The binder covers a surface of the ribonuclease P protein component from Propionibacteriales that is formed by two helical stretches and the loops beside them. This surface offers both nonpolar side chains and exposed backbone to the binder, a nanobody of 124 residues.

Target sequence: MLPASHRLSSAADFQLAVRRGRRAGGPLVVVHLVTPNVDKATSSFSDPGFTDPVRVGFVVSRAVGPAVTRNRVKRRLRHLMRERVASLPVGSLVVVRAMSGAAGATYRDLGEALDRCLGRVVSS

Starting nanobody: EVQLVESGGGLVRAGGSLRLSCAASLRSSTLVIKAMGWFRQDPGKEREFVAAIDAITGDTSYPDSVKGRFTISKDNARNAVYLQMNNLKPEDTAVYYCAVLVSNSTTLSYKVYWGQGTQVTVSS

Predicted complex (target, then binder):
Amino acid sequence: MLPASHRLSSAADFQLAVRRGRRAGGPLVVVHLVTPNVDKATSSFSDPGFTDPVRVGFVVSRAVGPAVTRNRVKRRLRHLMRERVASLPVGSLVVVRAMSGAAGATYRDLGEALDRCLGRVVSS
Amino acid sequence: EVQLVESGGGLVRAGGSLRLSCAASLRSSTLVIKAMGWFRQDPGKEREFVAAIDAITGDTSYPDSVKGRFTISKDNARNAVYLQMNNLKPEDTAVYYCAVLVSNSTTLSYKVYWGQGTQVTVSS
Repeated sequence: MLPASHRLSSAADFQLAVRRGRRAGGPLVVVHLVTPNVDKATSSFSDPGFTDPVRVGFVVSRAVGPAVTRNRVKRRLRHLMRERVASLPVGSLVVVRAMSGAAGATYRDLGEALDRCLGRVVSS
Repeated sequence: EVQLVESGGGLVRAGGSLRLSCAASLRSSTLVIKAMGWFRQDPGKEREFVAAIDAITGDTSYPDSVKGRFTISKDNARNAVYLQMNNLKPEDTAVYYCAVLVSNSTTLSYKVYWGQGTQVTVSS
């Protein structure tokens, strides 16, 4: 389960990620990522009482299905992202959108799709 | 869990150059380097930020006092960070410290590790 400290809850931050973020996607998921500049990482060196983790938000398209299905897909994506936040820059805002293919996808398929999208939005 | 080895300090004449190196040894596969940086400290003064690099994006940050003269770079394969210092001035004389911000992918916690420091002395 993704801890509460890593959950995106602000509508403004959702909008920021979708509007200003880098985007990658396919038939299962779309990922939006905003990375802060390195100044946030610099602050973490100076104040190891670190309080600005990666924040992850989820949007599940109506095309995924009825509410029970959408909630199941959202829970699976939240669990999969728990394992992946450590590999993102400090202070990133991430929005994961479930697409129509997500309802029929296996847990492994969703994880592989997330890995591909995250790799594409994280610049080298 | 993380050991840092710094090298490359020394005595140099004003206008000269030095290159500092810092290699990180990670004792666990759950550890992920998020950012790396350099700080410096004169005797009796506070530690001063010199340079930082986001280990994931490669974005860099410098204060005005060194911008244009110092360049931070990384080698992710070696878990190493470098500081190229050009056009050195007597006021650059200090002990230089490597710093590494590390995330634990299991606990989602962050910790800063510091090197022992290397002396840089710039004679006029």

Residues are numbered sequentially along each chain, without an antibody numbering scheme. Every structure, like every gain, loss or lack of change, is a computational estimate rather than a measurement.

At the outset, binder residues A35, F39, A99, L101 and V112 surround target F45. Binder K34 and I56 meet the target around L88 and P89, while CDR3 reaches target R82. Each mutant is built on and compared with the working design, the best sequence so far.

## T106K

Binder T106, in CDR3, forms a hydrogen bond from its backbone to target R82. With lysine here, predicted binding is stronger, and T106K enters the working design. The backbone bond persists, lysine adds no contact, and binder K34 loses its packing against target P89, so the contacts do not explain the gain.

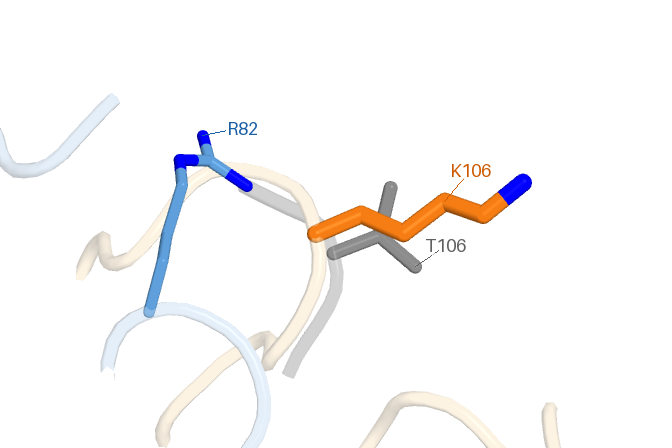
T106K, with the old side chain in gray, the new one in orange and target R82 in blue. The close-ups each come from a single predicted structure, whose polar contacts are dashed; the discussion ignores those that don't recur across predictions.

## T57R/S105R

Arginine replaces both T57 in CDR2, which rests on target P89, and S105 in CDR3, which grazes target R82 and A86. Predicted binding is weaker. The nanobody sits differently, and neither arginine keeps a stable contact. Added bulk or charge may be responsible, though the replacements cannot be judged separately.

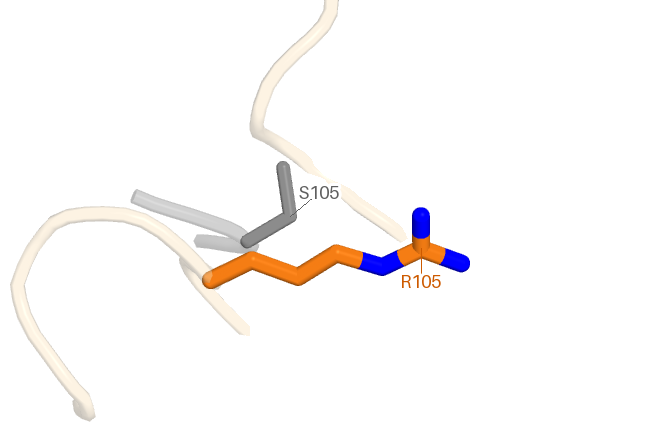
S105R, with the old binder overlaid on the new pose and no target residue near enough to draw.

## V112N

V112 in CDR3 lies against target F45. Changing it to asparagine makes predicted binding far weaker. No reliable binding arrangement emerges, so the reason is uncertain, but in this setting a polar amide may be a poor substitute for valine beside an aromatic ring.

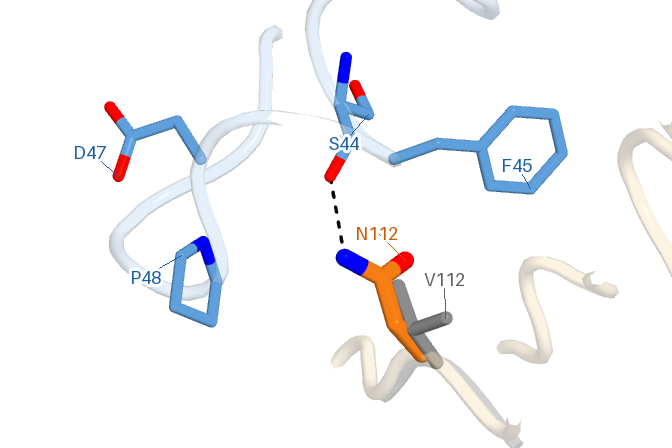
V112N beside target S44, F45, D47 and P48.

## Y110K

This mutant puts lysine in place of CDR3 residue Y110, which touches target T51 and P53. Predicted binding is much weaker, and the nanobody cannot be placed with confidence. A flexible, positively charged chain may suit this loop surface poorly.

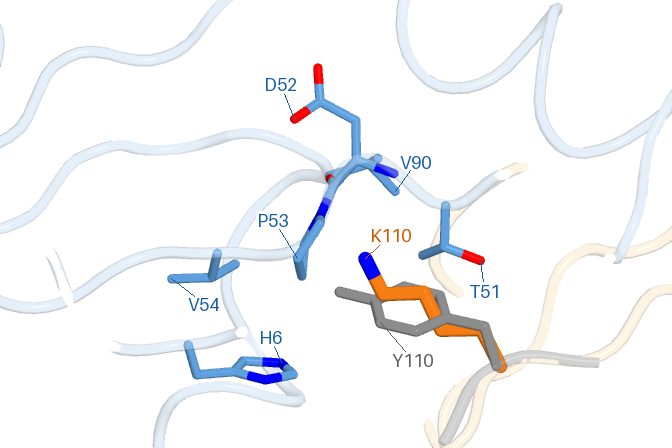
Y110K overlaid on the earlier pose, near target H6, T51, P53 and V90.

## D59L/T107Y

Binder D59, which contacts target V38 from CDR2, becomes leucine, and T107, which brushes target R82 from CDR3, becomes tyrosine. The pair weakens predicted binding. Leucine only skims target P36 and V38, and tyrosine finds no lasting partner. Binder S61 gains contact with target V38, but binder D54 loses it and binder V32 leaves target A86. The added nonpolar surface apparently finds little to cover.

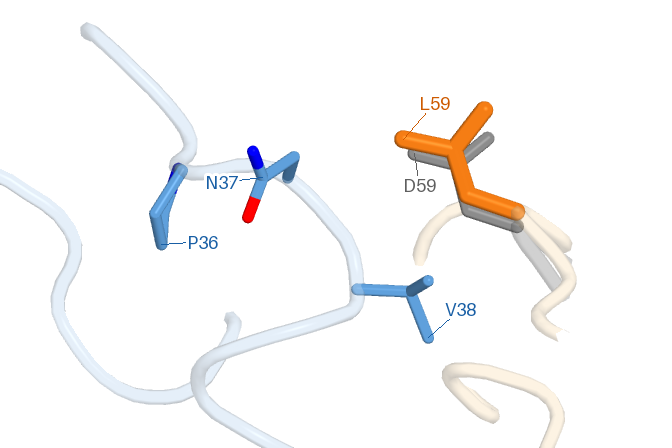
D59L next to target P36, N37 and V38.

## L108F

L108 in CDR3 nestles among target P3, R82 and V85. Phenylalanine in its place gives weaker predicted binding. The ring keeps those partners and adds target H6, but the backbone bond from binder K106 to target R82 disappears. The larger side chain may shift the loop enough to cost more than it gains.

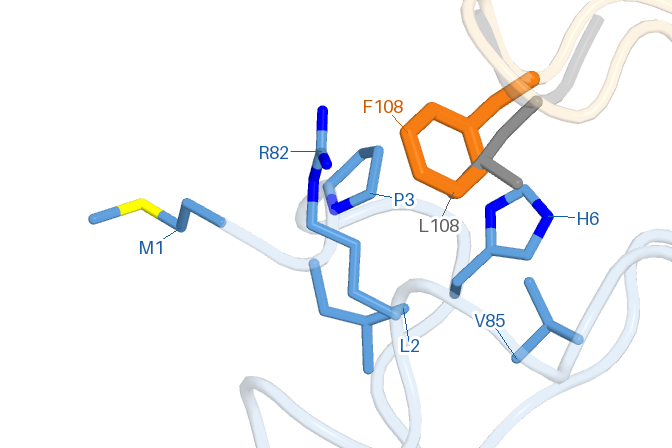
L108F among target P3, H6, R82 and V85.

## L108I

The same leucine, against target P3, R82 and V85, now becomes isoleucine. Predicted binding is far weaker, with no dependable model of the complex. The two residues are equal in size, but isoleucine branches closer to the backbone. Together with L108F, this suggests that the site selects for shape as well as nonpolar character.

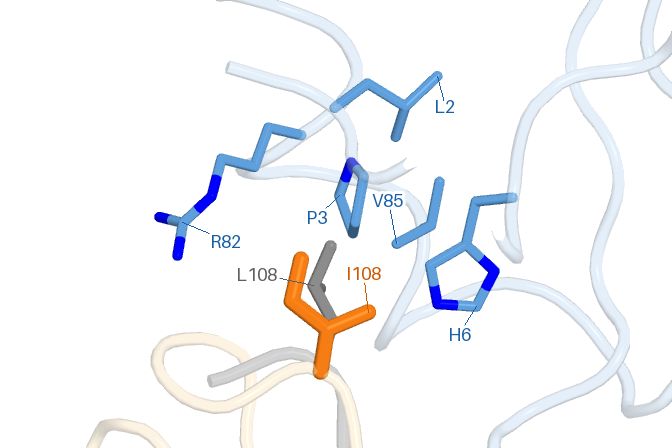
L108I with target L2, P3, H6, R82 and V85.

## D54N

D54 in CDR2 leans on target V38 and is replaced by its neutral counterpart, asparagine. The result is weaker predicted binding. The nanobody adopts another orientation, in which the asparagine bonds to the backbone of target G49 and touches target F50. Aspartate may help to favor the original arrangement.

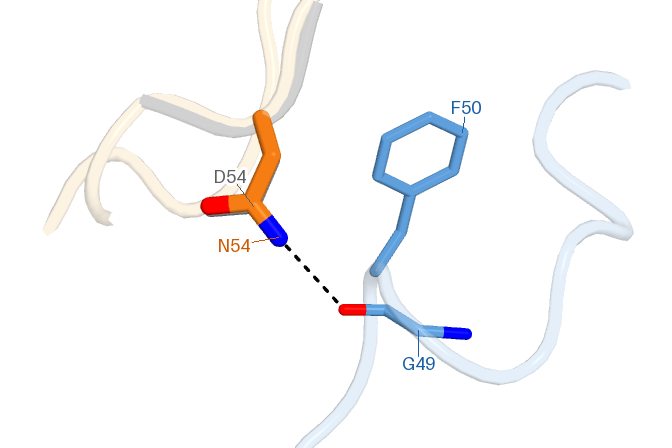
D54N near target G49 and F50, with the old binder overlaid on the new pose.

## D59G/Y110D

Glycine replaces binder D59, beside target V38, while aspartate replaces binder Y110, beside target T51 and P53. Predicted binding is essentially unchanged, and the working design still carries only T106K. Glycine scarcely reaches target V38, and aspartate has no persistent contact. The tyrosine ring is therefore dispensable in this combination, perhaps because aspartate is tolerated better than lysine or because the replacements offset each other.

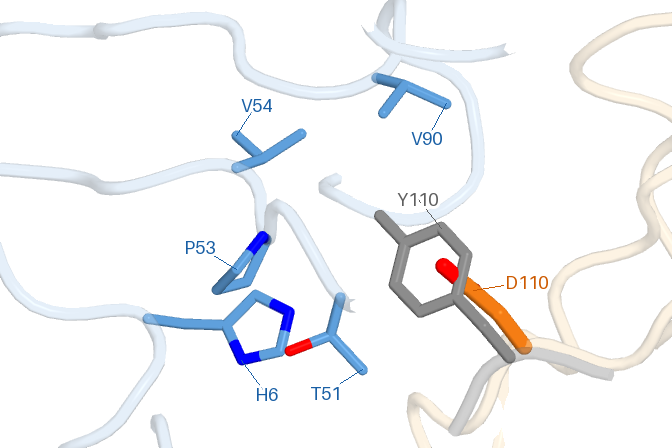
Y110D alongside target H6, T51, P53, V54 and V90.

## K34Q/A35L

Two neighbors in CDR1 change together, K34 to glutamine and A35 to leucine. The lysine bonds to the backbone of target V85, A86 and L88 and lies against A86 and V90, while the alanine touches target F45. Predicted binding is far stronger, and both replacements join T106K in the working design.

Glutamine bonds to the backbone of target A86, L88 and V90, and leucine spans target A41, F45 and V90. Binder L101 moves from target F45 to V90, which binder Y110 also reaches, although binder V32 leaves target A86. Leucine plausibly fills space between the two parts of the site, while glutamine satisfies backbone groups without burying a charge. Neither can be credited alone.

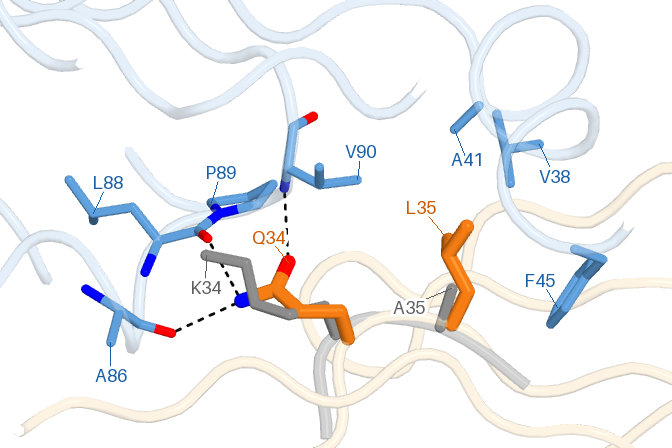
K34Q/A35L with target A41, F45, A86, L88 and V90.

## Y110V

Binder Y110 now covers target T51, P53 and V90 and bonds to the backbone of target V54. When valine takes its place, predicted binding is weaker. Valine makes only glancing contact with target P48, T51 and V90 and lacks the hydrogen bond. Among other shifts, binder L35 loses target V90. The short side chain probably cannot span the surface that tyrosine now occupies.

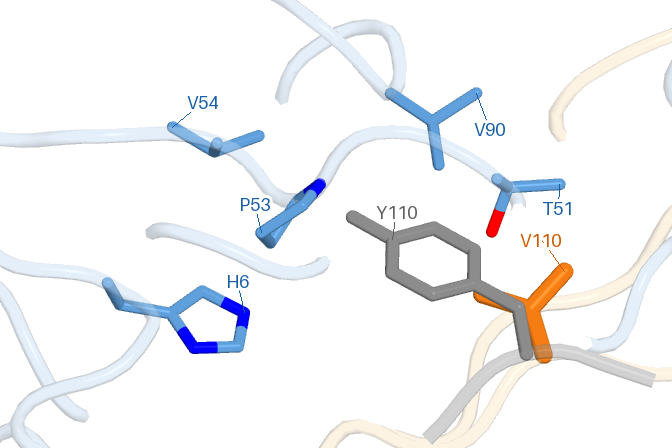
Y110V near target T51, P53, V54 and V90.

## Q34F

Phenylalanine replaces binder Q34, the hydrogen-bonding partner of the target backbone at A86, L88 and V90. This makes predicted binding much weaker. The ring lies along those residues and target P89 but forms none of the bonds. Binder L35 and L101 also lose target V90, and binder S103 loses its packing on target A86. Position 34 seems to need a hydrogen-bond donor, which both lysine and glutamine supply.

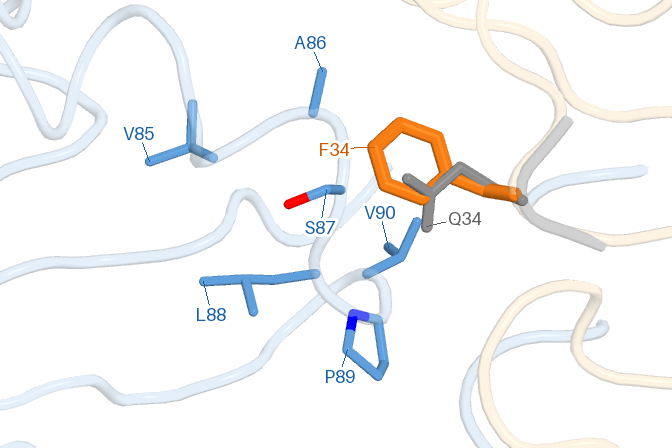
Q34F beside the target stretch from V85 to V90.

## Y110Q

Binder Y110, with its packing on target T51, P53 and V90 and its bond to V54, is next exchanged for glutamine. Weaker predicted binding follows. Glutamine only grazes target T51 and V90, while binder Q34 loses its bond to target V90 and binder L35 its packing there. As with valine, the losses suggest that tyrosine helps to seat the remodelled CDR1.

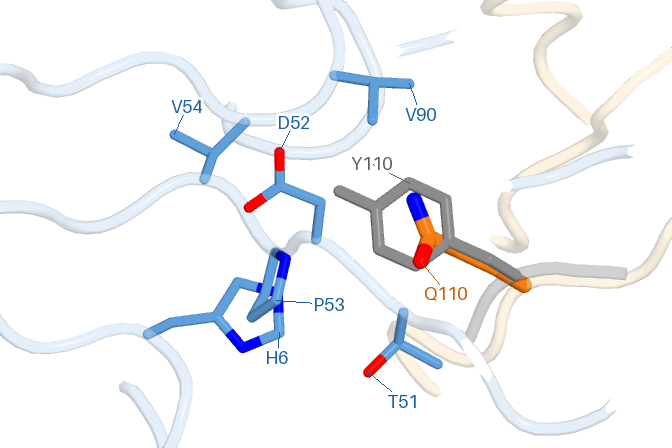
Y110Q with target T51, D52, P53, V54 and V90.

## N104D

N104 in CDR3, in marginal contact with target A86, becomes aspartate. Predicted binding stays about the same, and the replacement is not kept. Aspartate touches that residue just as lightly, so the position probably lies too near the edge for this charge to matter.

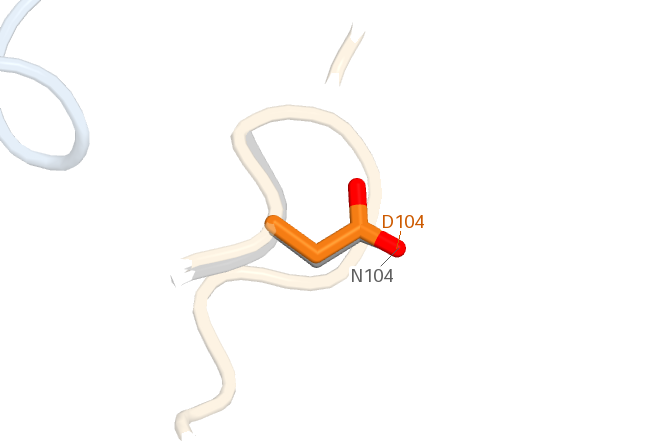
N104D, with no target residue close enough to show.

## V112N with Q34 and L35

Asparagine again replaces binder V112, which in the present working design contacts target F45 and P48. This time predicted binding is stronger, and V112N is carried forward. Asparagine retains both contacts and bonds to the backbone of target F45, as binder W114 now does too. Binder A52 gains packing on target F45 and binder D59 bonds to the backbone of target V38, although binder S61 loses its bond to target D39.

Only K34Q/A35L separates this mutant from the earlier V112N. That pair may position target F45 so that the amide finds a partner, which shows why a rejected replacement can merit another test after its surroundings change.

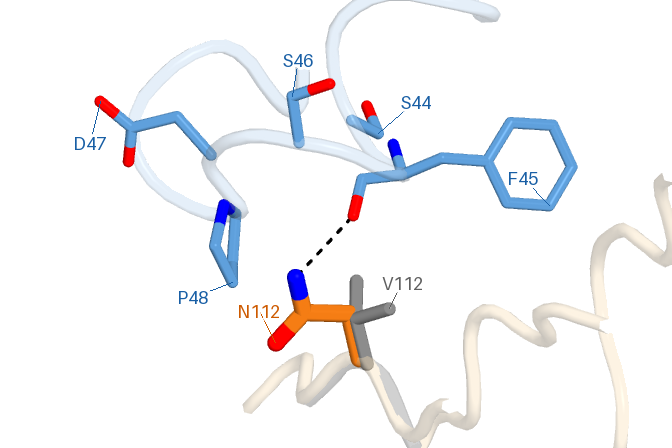
V112N with target S44, F45, S46, D47 and P48.

## D54F/S105Q

Binder D54, against target V38, becomes phenylalanine, and binder S105, whose backbone now bonds to target R82, becomes glutamine. Together they yield weaker predicted binding. The ring reaches target T35, V38, A41 and V90, while glutamine keeps the backbone bond, touches target A86 and bonds to target S87. However, binder D59 loses target V38 and binder L35 loses target V90. The new contacts may displace more useful ones, and either replacement could be responsible.

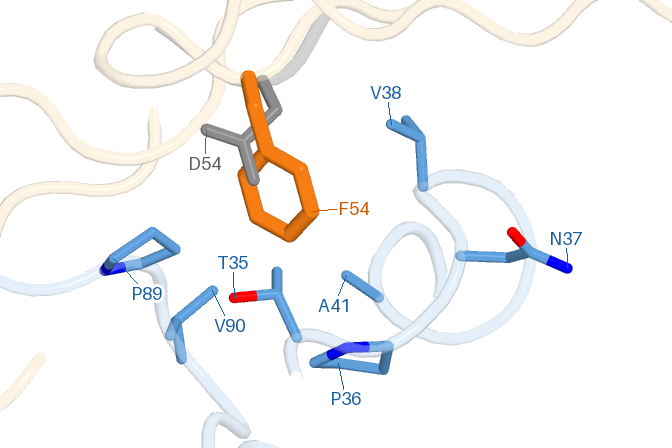
D54F among target T35, V38, A41 and V90.

## L35Y

Tyrosine replaces binder L35, which bridges target A41, F45 and V90. Predicted binding comes out weaker. The ring keeps these partners and adds target V38 and S44, but binder A52 leaves target F45, and binder D59 and Y110 lose their bonds to the target backbone. Tyrosine probably overfills a space that accommodates leucine.

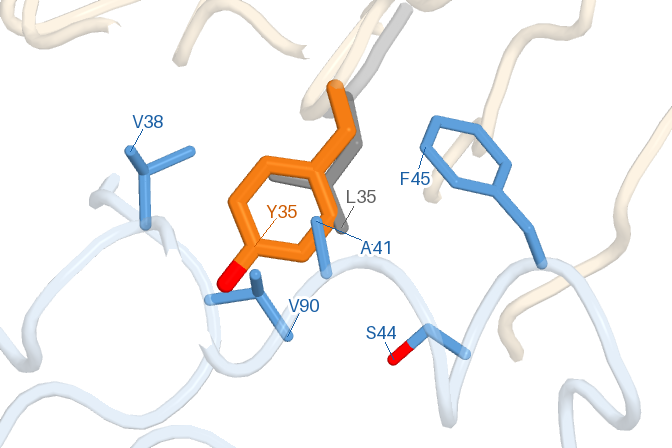
L35Y amid target V38, A41, S44, F45 and V90.

## What the target asks of a binder

The best design is K34Q/A35L/T106K/V112N. Its interface is modelled with confidence, and its predicted binding is far stronger than that of the starting nanobody.

Final sequence: EVQLVESGGGLVRAGGSLRLSCAASLRSSTLVIQLMGWFRQDPGKEREFVAAIDAITGDTSYPDSVKGRFTISKDNARNAVYLQMNNLKPEDTAVYYCAVLVSNSKTLSYKNYWGQGTQVTVSS

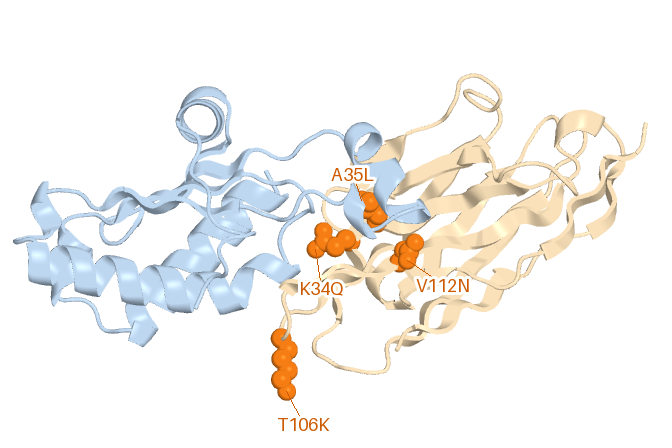
The final complex, with the target in pale blue, the binder in pale orange and the side chains that differ from the start as orange spheres.

The predictions favor a binder that packs closely around target F45 and V90 while hydrogen bonding to the nearby backbone. On the binder, this means a donor such as glutamine at 34 paired with a medium-sized nonpolar residue, leucine, at 35. With that pair present, asparagine is favored at 112 and tyrosine at 110. Leucine is preferred at 108, aspartate at 54 and, for reasons the contacts leave open, lysine at 106.

The predictions disfavor aromatic rings at binder positions 34, 35 and 108, isoleucine at 108, lysine, valine or glutamine at 110, and asparagine at 112 without the CDR1 pair. Larger side chains often touch more of this target, yet predicted binding is weaker when they cost existing backbone hydrogen bonds.